Student: The target is an archaeal DUF4062 domain-containing protein, or possibly one domain of it. Its sequence is: MEIQKRFSEFQRKKKESILAYKDKIHIVIYGAYNPPGERERLIKLRDRLKTDGYTNTAIVEEFSSSEGSGIPNLEKSLDCLEWADLNILVFTCRGKTGSVARELIHAIEDPKILWKSRIFEEIEKEIPAMETLLKEELSLERYSVTQVKRQDDEDLYEHVSSDVFLFFRKNIQKYVLRTNN

The starting design, a 68-residue minibinder, is: NLPPITYNQFILKFEDALDNLEIAVNMLKEHLESERAGDIEEFLEIIGLIIKALTDIVKTVEQYKRSQ

This is the structural model for those sequences.
């Protein structure tokens, strides 16, 4: 009776403590903004992660450059890869692979970025979104690429949110020491 | 006849069960270090929480294996 009440209270306190640090992780999502509709899928993913408590989740477009544009450019997105705590790279079947290829190459070539990067690829009828030649040129079989169903925002979110939570839990000590911002 | 679960659902269930095990083990440690260390009824209740958490871990693993 009293033991069960104490157990329930510790469960609540542990969940609240874990949730309190979710707003300290900076997550950036990378993906194609073309053709029309692709940007909205990235925004939807961002908003769902924010609802999960990762309130510092963003897409690259949200970051300003010194040149004063809201449109992502190459230097801005590469700066985001280094700055973010966790990078989510999304390759969709409809999105142009070249739109995110530079970010992928940069992440793979730098271990300081690769360890905090997660790569997601749509697949339809065993045809993946990323071109075979790109995968072979980058030796991507050495890296974990998570495959998700084509045009299935729920499947994408389920795989991304799982990887985000696992990454957050494994690295929570780094965020505990971050300033009270 | 457990329903199938996704990888995401498995990870969430598995981590929840591990958190519960940790909590129950810490409660046992506190009990054994307290003046109530001889309270058999309290001891057994905490052991019950540990067994429940371990059972949940096993059930979650079995549920995921059957979903493969």
């Amino acid at each position: 009776m009293e033991i069960q009440k104490r157990f329930s209270e510790f469960q609540r306190k542990k969940k609240e403590s874990i949730l309190a640090y979710k707003d300290k992780i900076h997550i950036v999502i990378y993906g194609a903004y073309n053709p029309p509709g692709e940007r909205e899928r990235l925004i939807k993913l961002r908003d769902r992660l924010k609802t999960d408590g990762y309130t510092n989740t963003a897409i690259v477009e949200e970051f300003s450059s010194s040149e004063g544009s809201g449109i992502p450019n190459l230097e801005k997105s590469l700066d985001c890869l280094e700055w973010a705590d966790l990078n989510i790279l999304v390759f969709t079947c409809r999105g142009k692979t070249g739109s995110v290829a530079r970010e992928l190459i940069h992440a793979i070539e730098d271990p300081k970025i690769l360890w905090k990067s997660r790569i997601f690829e749509e697949i339809e009828k065993e045809i993946p979104a990323m071109e075979t030649l790109l995968k072979e040129e980058l030796s991507l079989e050495r890296y974990s690429v998570t495959q998700v169903k084509r045009q299935d925002d729920e499947d994408l979110y389920e795989h991304v949110s799982s990887d985000v939570f696992l990454f957050f839990r494994k690295n929570i000590q780094k965020y505990v020491l971050r300033t009270n911002n | 006849n457990l329903p199938p679960i996704t990888y995401n659902q498995f990870i969430l269930k598995f981590e929840d069960a591990l958190d519960n095990l940790e909590i129950a083990v810490n409660m046992l440690k506190e009990h054994l270090e307290s003046e109530r260390a001889g309270d058999i009824e309290e001891f057994l209740e905490i052991i019950g929480l540990i067994i429940k958490a371990l059972t949940d871990i096993v059930k979650t693993v079995e549920q995921y294996k059957r979903s493969q």

Where does it sit?

Tutor: On two helical stretches of the target, one including I3, R6, F7, F10, Q11, K14 and K15, the other E158, S161, S162, F165 and R169. The binder's first helix spans both, and its second reaches target I3 and F7. All structures and binding effects here are computed, not measured.

Student: Each step mutates the parent, the best binder so far. Binder Y7 only grazes target S162. Would you keep the Y7->D variant or drop it?

Tutor: Either way; predicted binding doesn't shift, so the parent stays. D7 finds no lasting partner, and binder N8 loses its packing against target E158. The tyrosine seems to contribute little in this design.

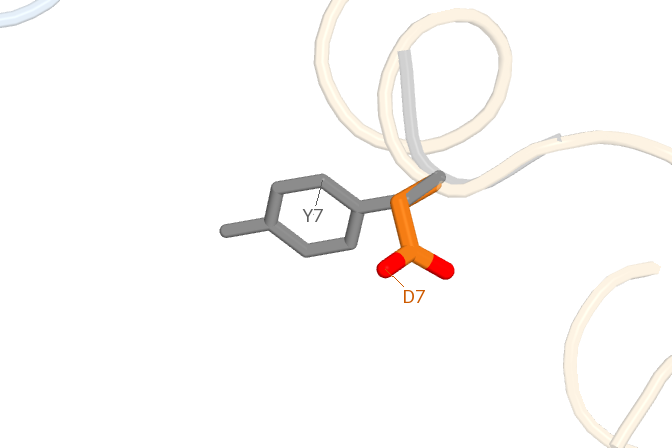
Binder Y7->D, with the old side chain gray and the new one orange; target residues are blue in the close-ups, but none is near enough to draw here. Here and below, any dashes link polar atoms that lie close in one sampled model; some don't hold up in repeat predictions, and the text doesn't count them.

Student: Binder D19 lies against target K14 and forms salt bridges with K14 and R169. Would D19->N outcompete the parent?

Tutor: No, it is predicted to lose, so D19 stays. The variant has no reliable pose to inspect. Asparagine is similar in size but neutral, which suggests that a negative charge matters between these basic residues.

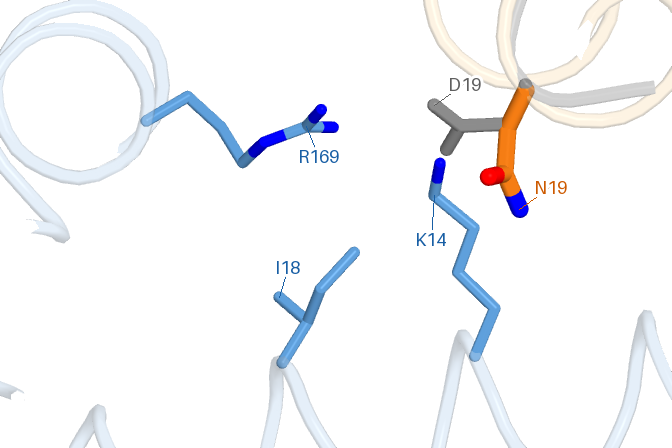
Binder D19->N, laid onto the parent's pose, with target K14, I18 and R169.

Student: Binder I23 nestles against target F7, F10 and Q11. Is I23->L favourable or unfavourable for binding?

Tutor: Unfavourable, by prediction, and we retain isoleucine. The variant's placement is uncertain. Leucine is similarly hydrophobic but branches farther from the backbone, so this aromatic patch may be selective about shape.

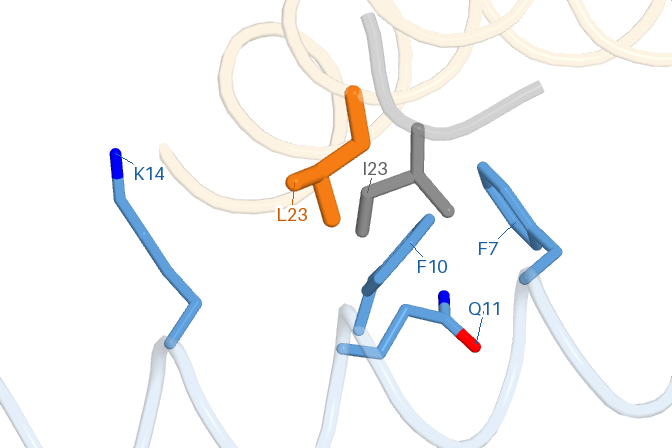
Binder I23->L beside target F7, F10, Q11 and K14.

Student: Binder D16 makes a salt bridge with target K15. Is D16->E deleterious?

Tutor: No; it is predicted to be strongly advantageous, and it becomes the parent. E16 makes the same salt bridge. Elsewhere, binder I11 gains contact with target F165, while binder D19 loses its bridge to target K14. Glutamate's longer reach and greater helix preference may help the helix settle, though the contacts don't fully explain so large a gain.

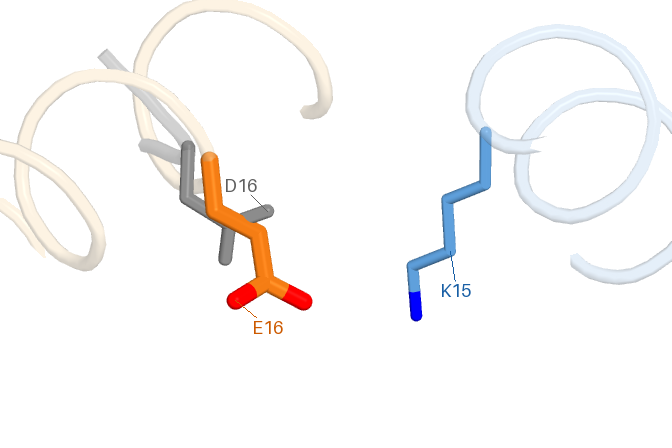
Binder D16->E beside target K15.

Student: Binder I11 now rests on target F165 and L166. Would you keep I11->F or drop it?

Tutor: Drop it; modelled binding suffers badly. F11 touches target L166, R169 and K170 but leaves F165. Binder Y7 also comes off target S162, binder N8 loses its hydrogen bond to S161, and binder E15 no longer lies on F165. The ring is probably too bulky here and disturbs its neighbours.

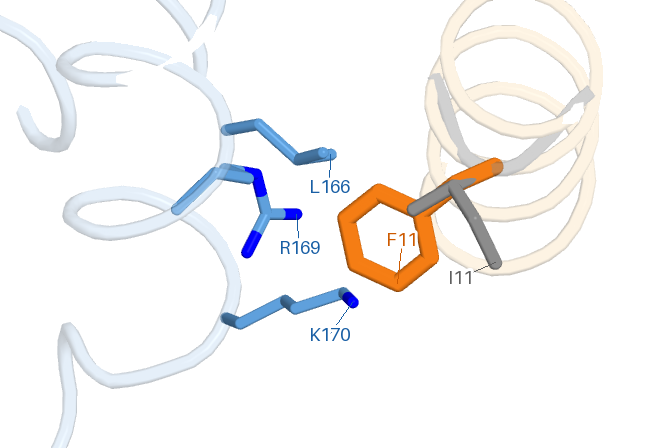
Binder I11->F with target L166, R169 and K170.

Student: In this parent, binder Y7 leans against target S162. Would Y7->D outcompete the parent now?

Tutor: No, it is expected to lose by a wide margin, so Y7 stays. D7 again has no steady partner. Binder N8 loses hydrogen bonds to target S161 and S162, and binder I11 leaves target F165. Binder E45 gains a hydrogen bond to the backbone of target M1, apparently too little to compensate. The same mutation was neutral when Y7 hardly met the target, so the tyrosine seems to matter once it is seated.

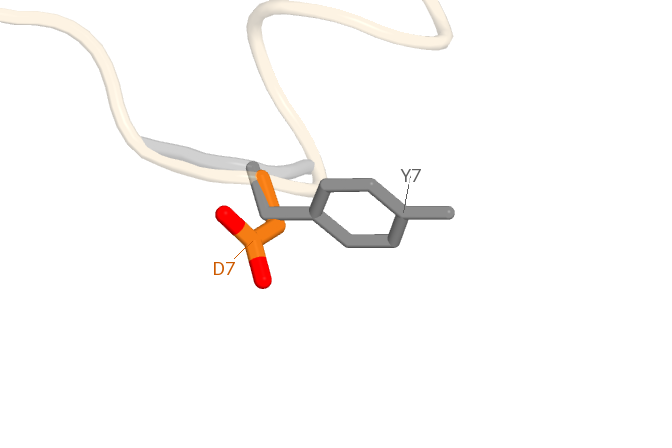
Binder Y7->D in the E16 parent, with no target residue near enough to draw.

Student: Binder E42, on the second helix, touches target I3. Is E42->D favourable or unfavourable?

Tutor: Strongly unfavourable in the prediction, so we discard it. D42 holds no stable contact, the pose moves, and binder N8 loses its hydrogen bond to target S162. The charge is unchanged, so the likely cost is aspartate's smaller nonpolar surface for meeting I3.

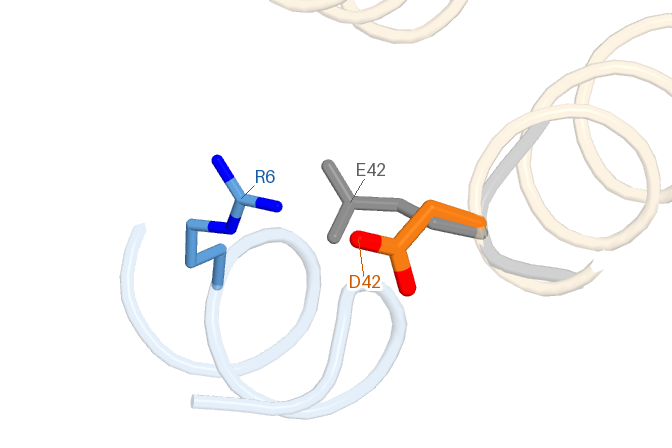
Binder E42->D with target R6.

Student: Binder N20 sits against target F7 and hydrogen-bonds to target Q11. Is N20->Q deleterious?

Tutor: Yes, it is predicted to be severely deleterious, and N20 remains. No dependable pose emerges. Glutamine offers the same amide one carbon farther out, which may overshoot Q11 or crowd F7.

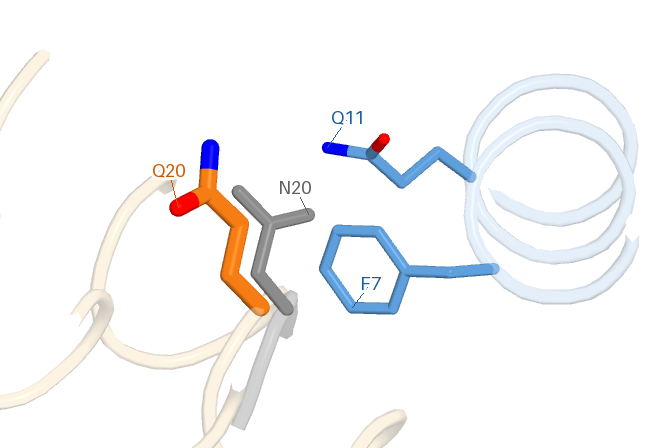
Binder N20->Q beside target F7 and Q11.

Student: Binder N8 hydrogen-bonds to target S161 and S162. Would you keep N8->L or drop it?

Tutor: Keep it; predicted binding improves, and this is the new parent, carrying L8 and E16. Leucine lies against both serines without the hydrogen bonds. Such bonds must compete with water, so covering these small residues with a helix-friendly nonpolar side chain may be worth more.

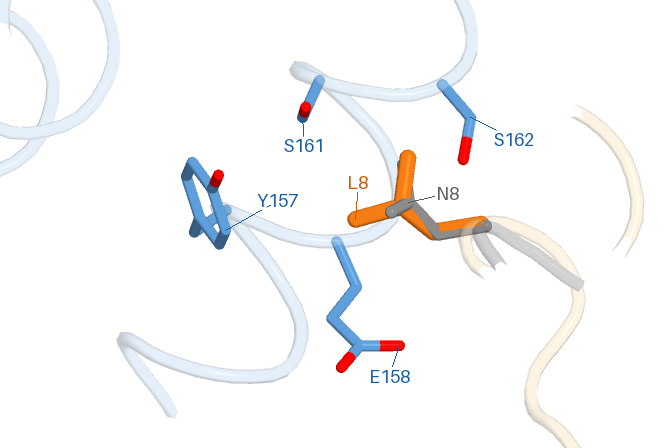
Binder N8->L with target Y157, E158, S161 and S162.

Student: Binder E15 contacts target F165 and R169, forming a salt bridge with the arginine. Would E15->Q outcompete the parent?

Tutor: Plausibly not; they look evenly matched in the prediction, so the parent stands. Q15 still lies against both residues but has no salt bridge. That suggests packing matters more than charge at this position.

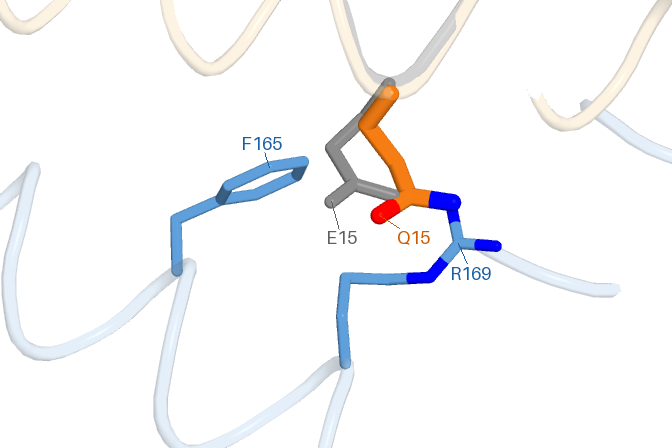
Binder E15->Q beside target F165 and R169.

Student: Binder T6, in a loop before the first helix, touches target E158. Is T6->R favourable or unfavourable?

Tutor: The computed effect is strongly unfavourable, and T6 stays. Arginine could in principle pair with E158, but the variant has no trustworthy pose, so contacts can't explain the result. Threonine often caps the start of a helix, and losing that role is one possibility.

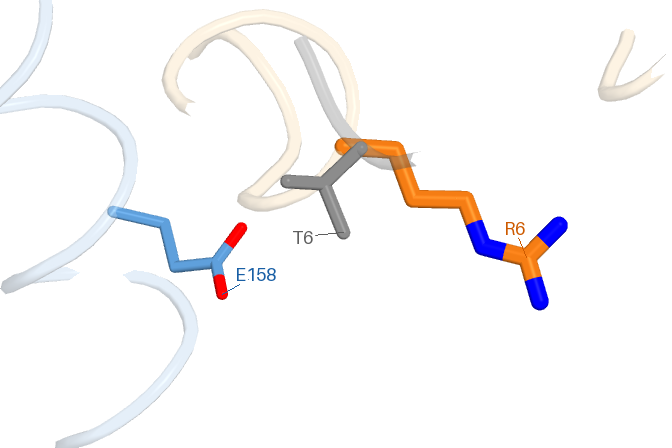
Binder T6->R, laid onto the parent's pose, with target E158.

Student: Binder E15 still lies on target F165 and R169, with its salt bridge to R169. Is E15->F deleterious?

Tutor: No; it is predicted to be advantageous, and F15 joins L8 and E16 in the parent. The ring keeps contact with F165 and R169 and also reaches target L166. This fits the glutamine result: the charge appears dispensable, and a broader nonpolar face probably covers the patch better.

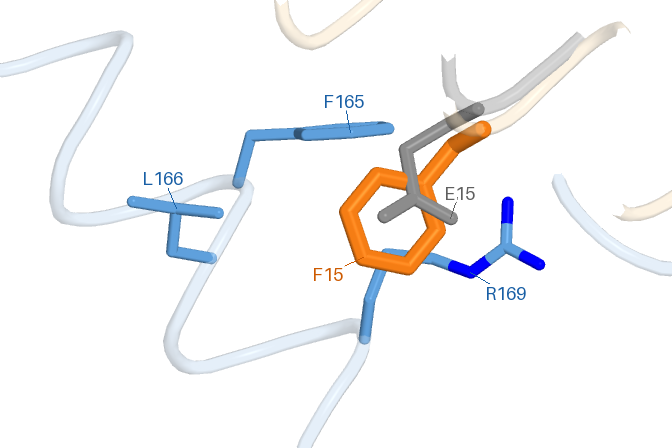
Binder E15->F with target F165, L166 and R169.

Student: Binder E22 forms a salt bridge with target K14. Would you keep E22->D or drop it?

Tutor: Either way; expected binding is about the same, so we stay with E22. D22 preserves the bridge, and binder D19 regains its own to K14. The flexible lysine can probably accommodate either length of acid.

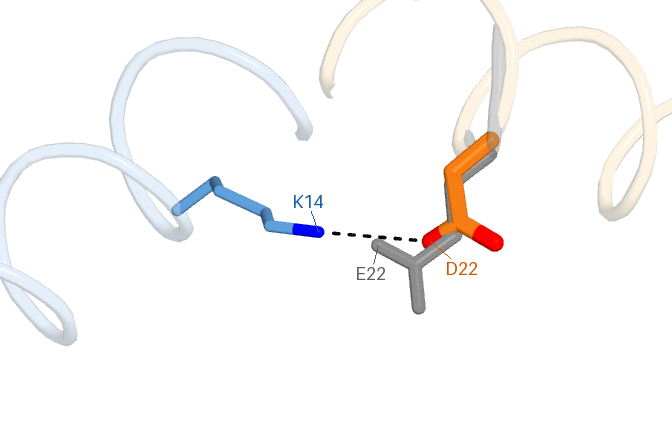
Binder E22->D beside target K14.

Student: Binder E45 rests against target I3. Would E45->T outcompete the parent?

Tutor: Plausibly not; the modelled binding is comparable, and the parent is unchanged. T45 also touches I3, and binder T6 picks up contact with target E158. Threonine's methyl group may stand in for glutamate's nonpolar stem, with no need for the charge.

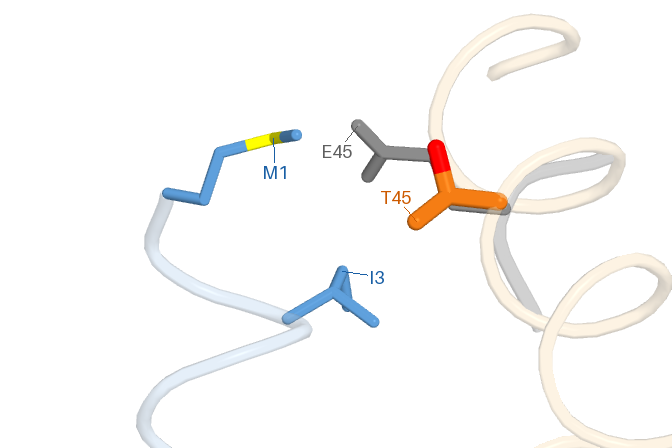
Binder E45->T with target M1 and I3.

Student: Binder I11 sits against target S162, F165 and L166 in this parent. Is I11->A favourable or unfavourable?

Tutor: Unfavourable, according to the prediction, so I11 stays. Alanine still meets F165 and L166 but no longer reaches S162. Since phenylalanine also fared worse, a medium-sized hydrophobic side chain seems to fill this space best.

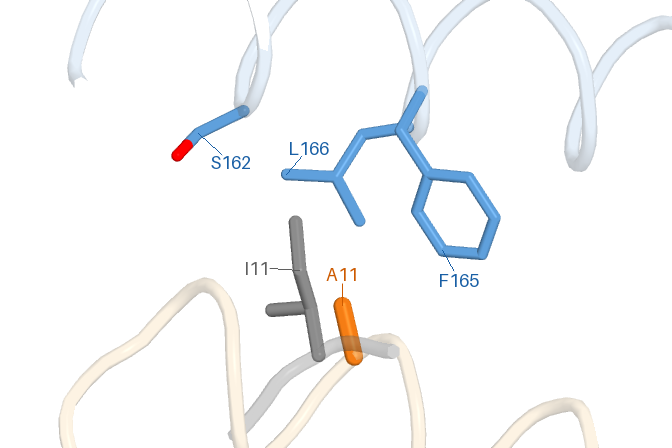
Binder I11->A with target S162, F165 and L166.

Student: Binder E42 still touches target I3. Is E42->T deleterious?

Tutor: No, it is predicted to be neutral, and we keep the parent. T42 maintains the contact with I3 that aspartate lost in an earlier parent. Threonine is short too, so having some nonpolar surface against I3 probably matters more than length or charge.

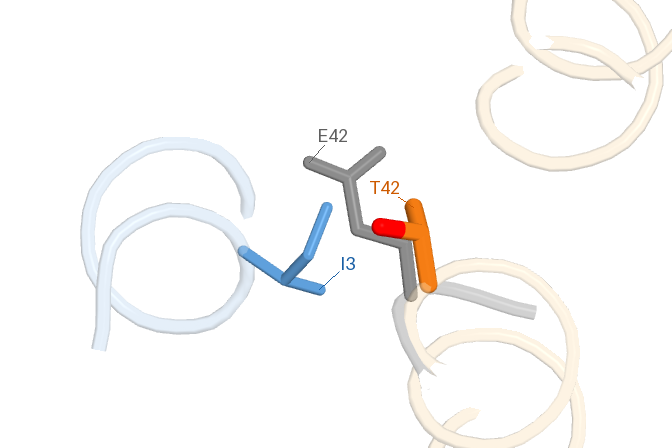
Binder E42->T beside target I3.

Student: Which design comes out best overall?

Tutor: The one carrying D16->E, N8->L and E15->F. It is predicted to bind far better than the starting design, with a confidently modelled interface. Its sequence is: NLPPITYLQFILKFFEALDNLEIAVNMLKEHLESERAGDIEEFLEIIGLIIKALTDIVKTVEQYKRSQ

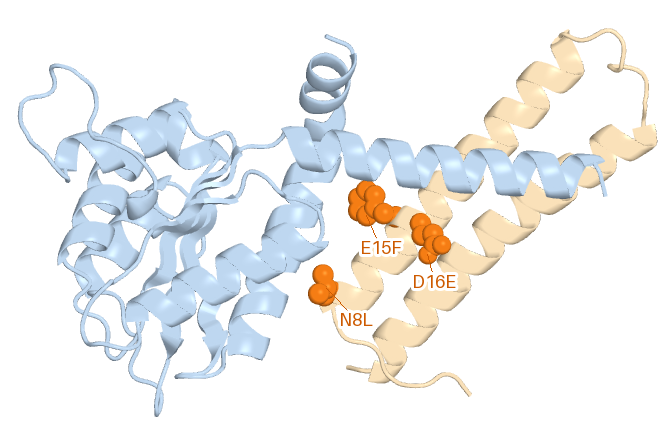
The whole final complex, with the target pale blue, the binder pale orange and the side chains that differ from the start as orange spheres.

Student: So what does this target want from a binder?

Tutor: The predictions favor a largely nonpolar face against target S161, S162, F165 and L166. On the binder, that means tyrosine at 7, leucine at 8, a medium-sized isoleucine at 11 and an aromatic ring at 15, with the untested L12 also touching target F165.

In the middle of the first helix, they favor an acid at binder 19, near target K14 and R169, while either acid serves at 22. Glutamate is preferred to aspartate at 16, although its bridge to target K15 is not evident in the final model.

Around target F7, F10 and Q11, exact shape seems important, with binder N20 and I23 preferred to their close relatives. Binder M27, I46 and L49 add hydrophobic contacts across the patch formed by target I3, F7 and F10, and binder E30 pairs with target R6, but none of these was varied. Binder positions 42 and 45 each accept glutamate or threonine against target I3.

The predictions argue against arginine at binder 6, aspartate in place of a seated Y7, a much larger or smaller residue at 11, and removing the charge at 19. They also warn against assuming that a conservative mutation is safe: N20->Q, I23->L and E42->D all weaken modelled binding.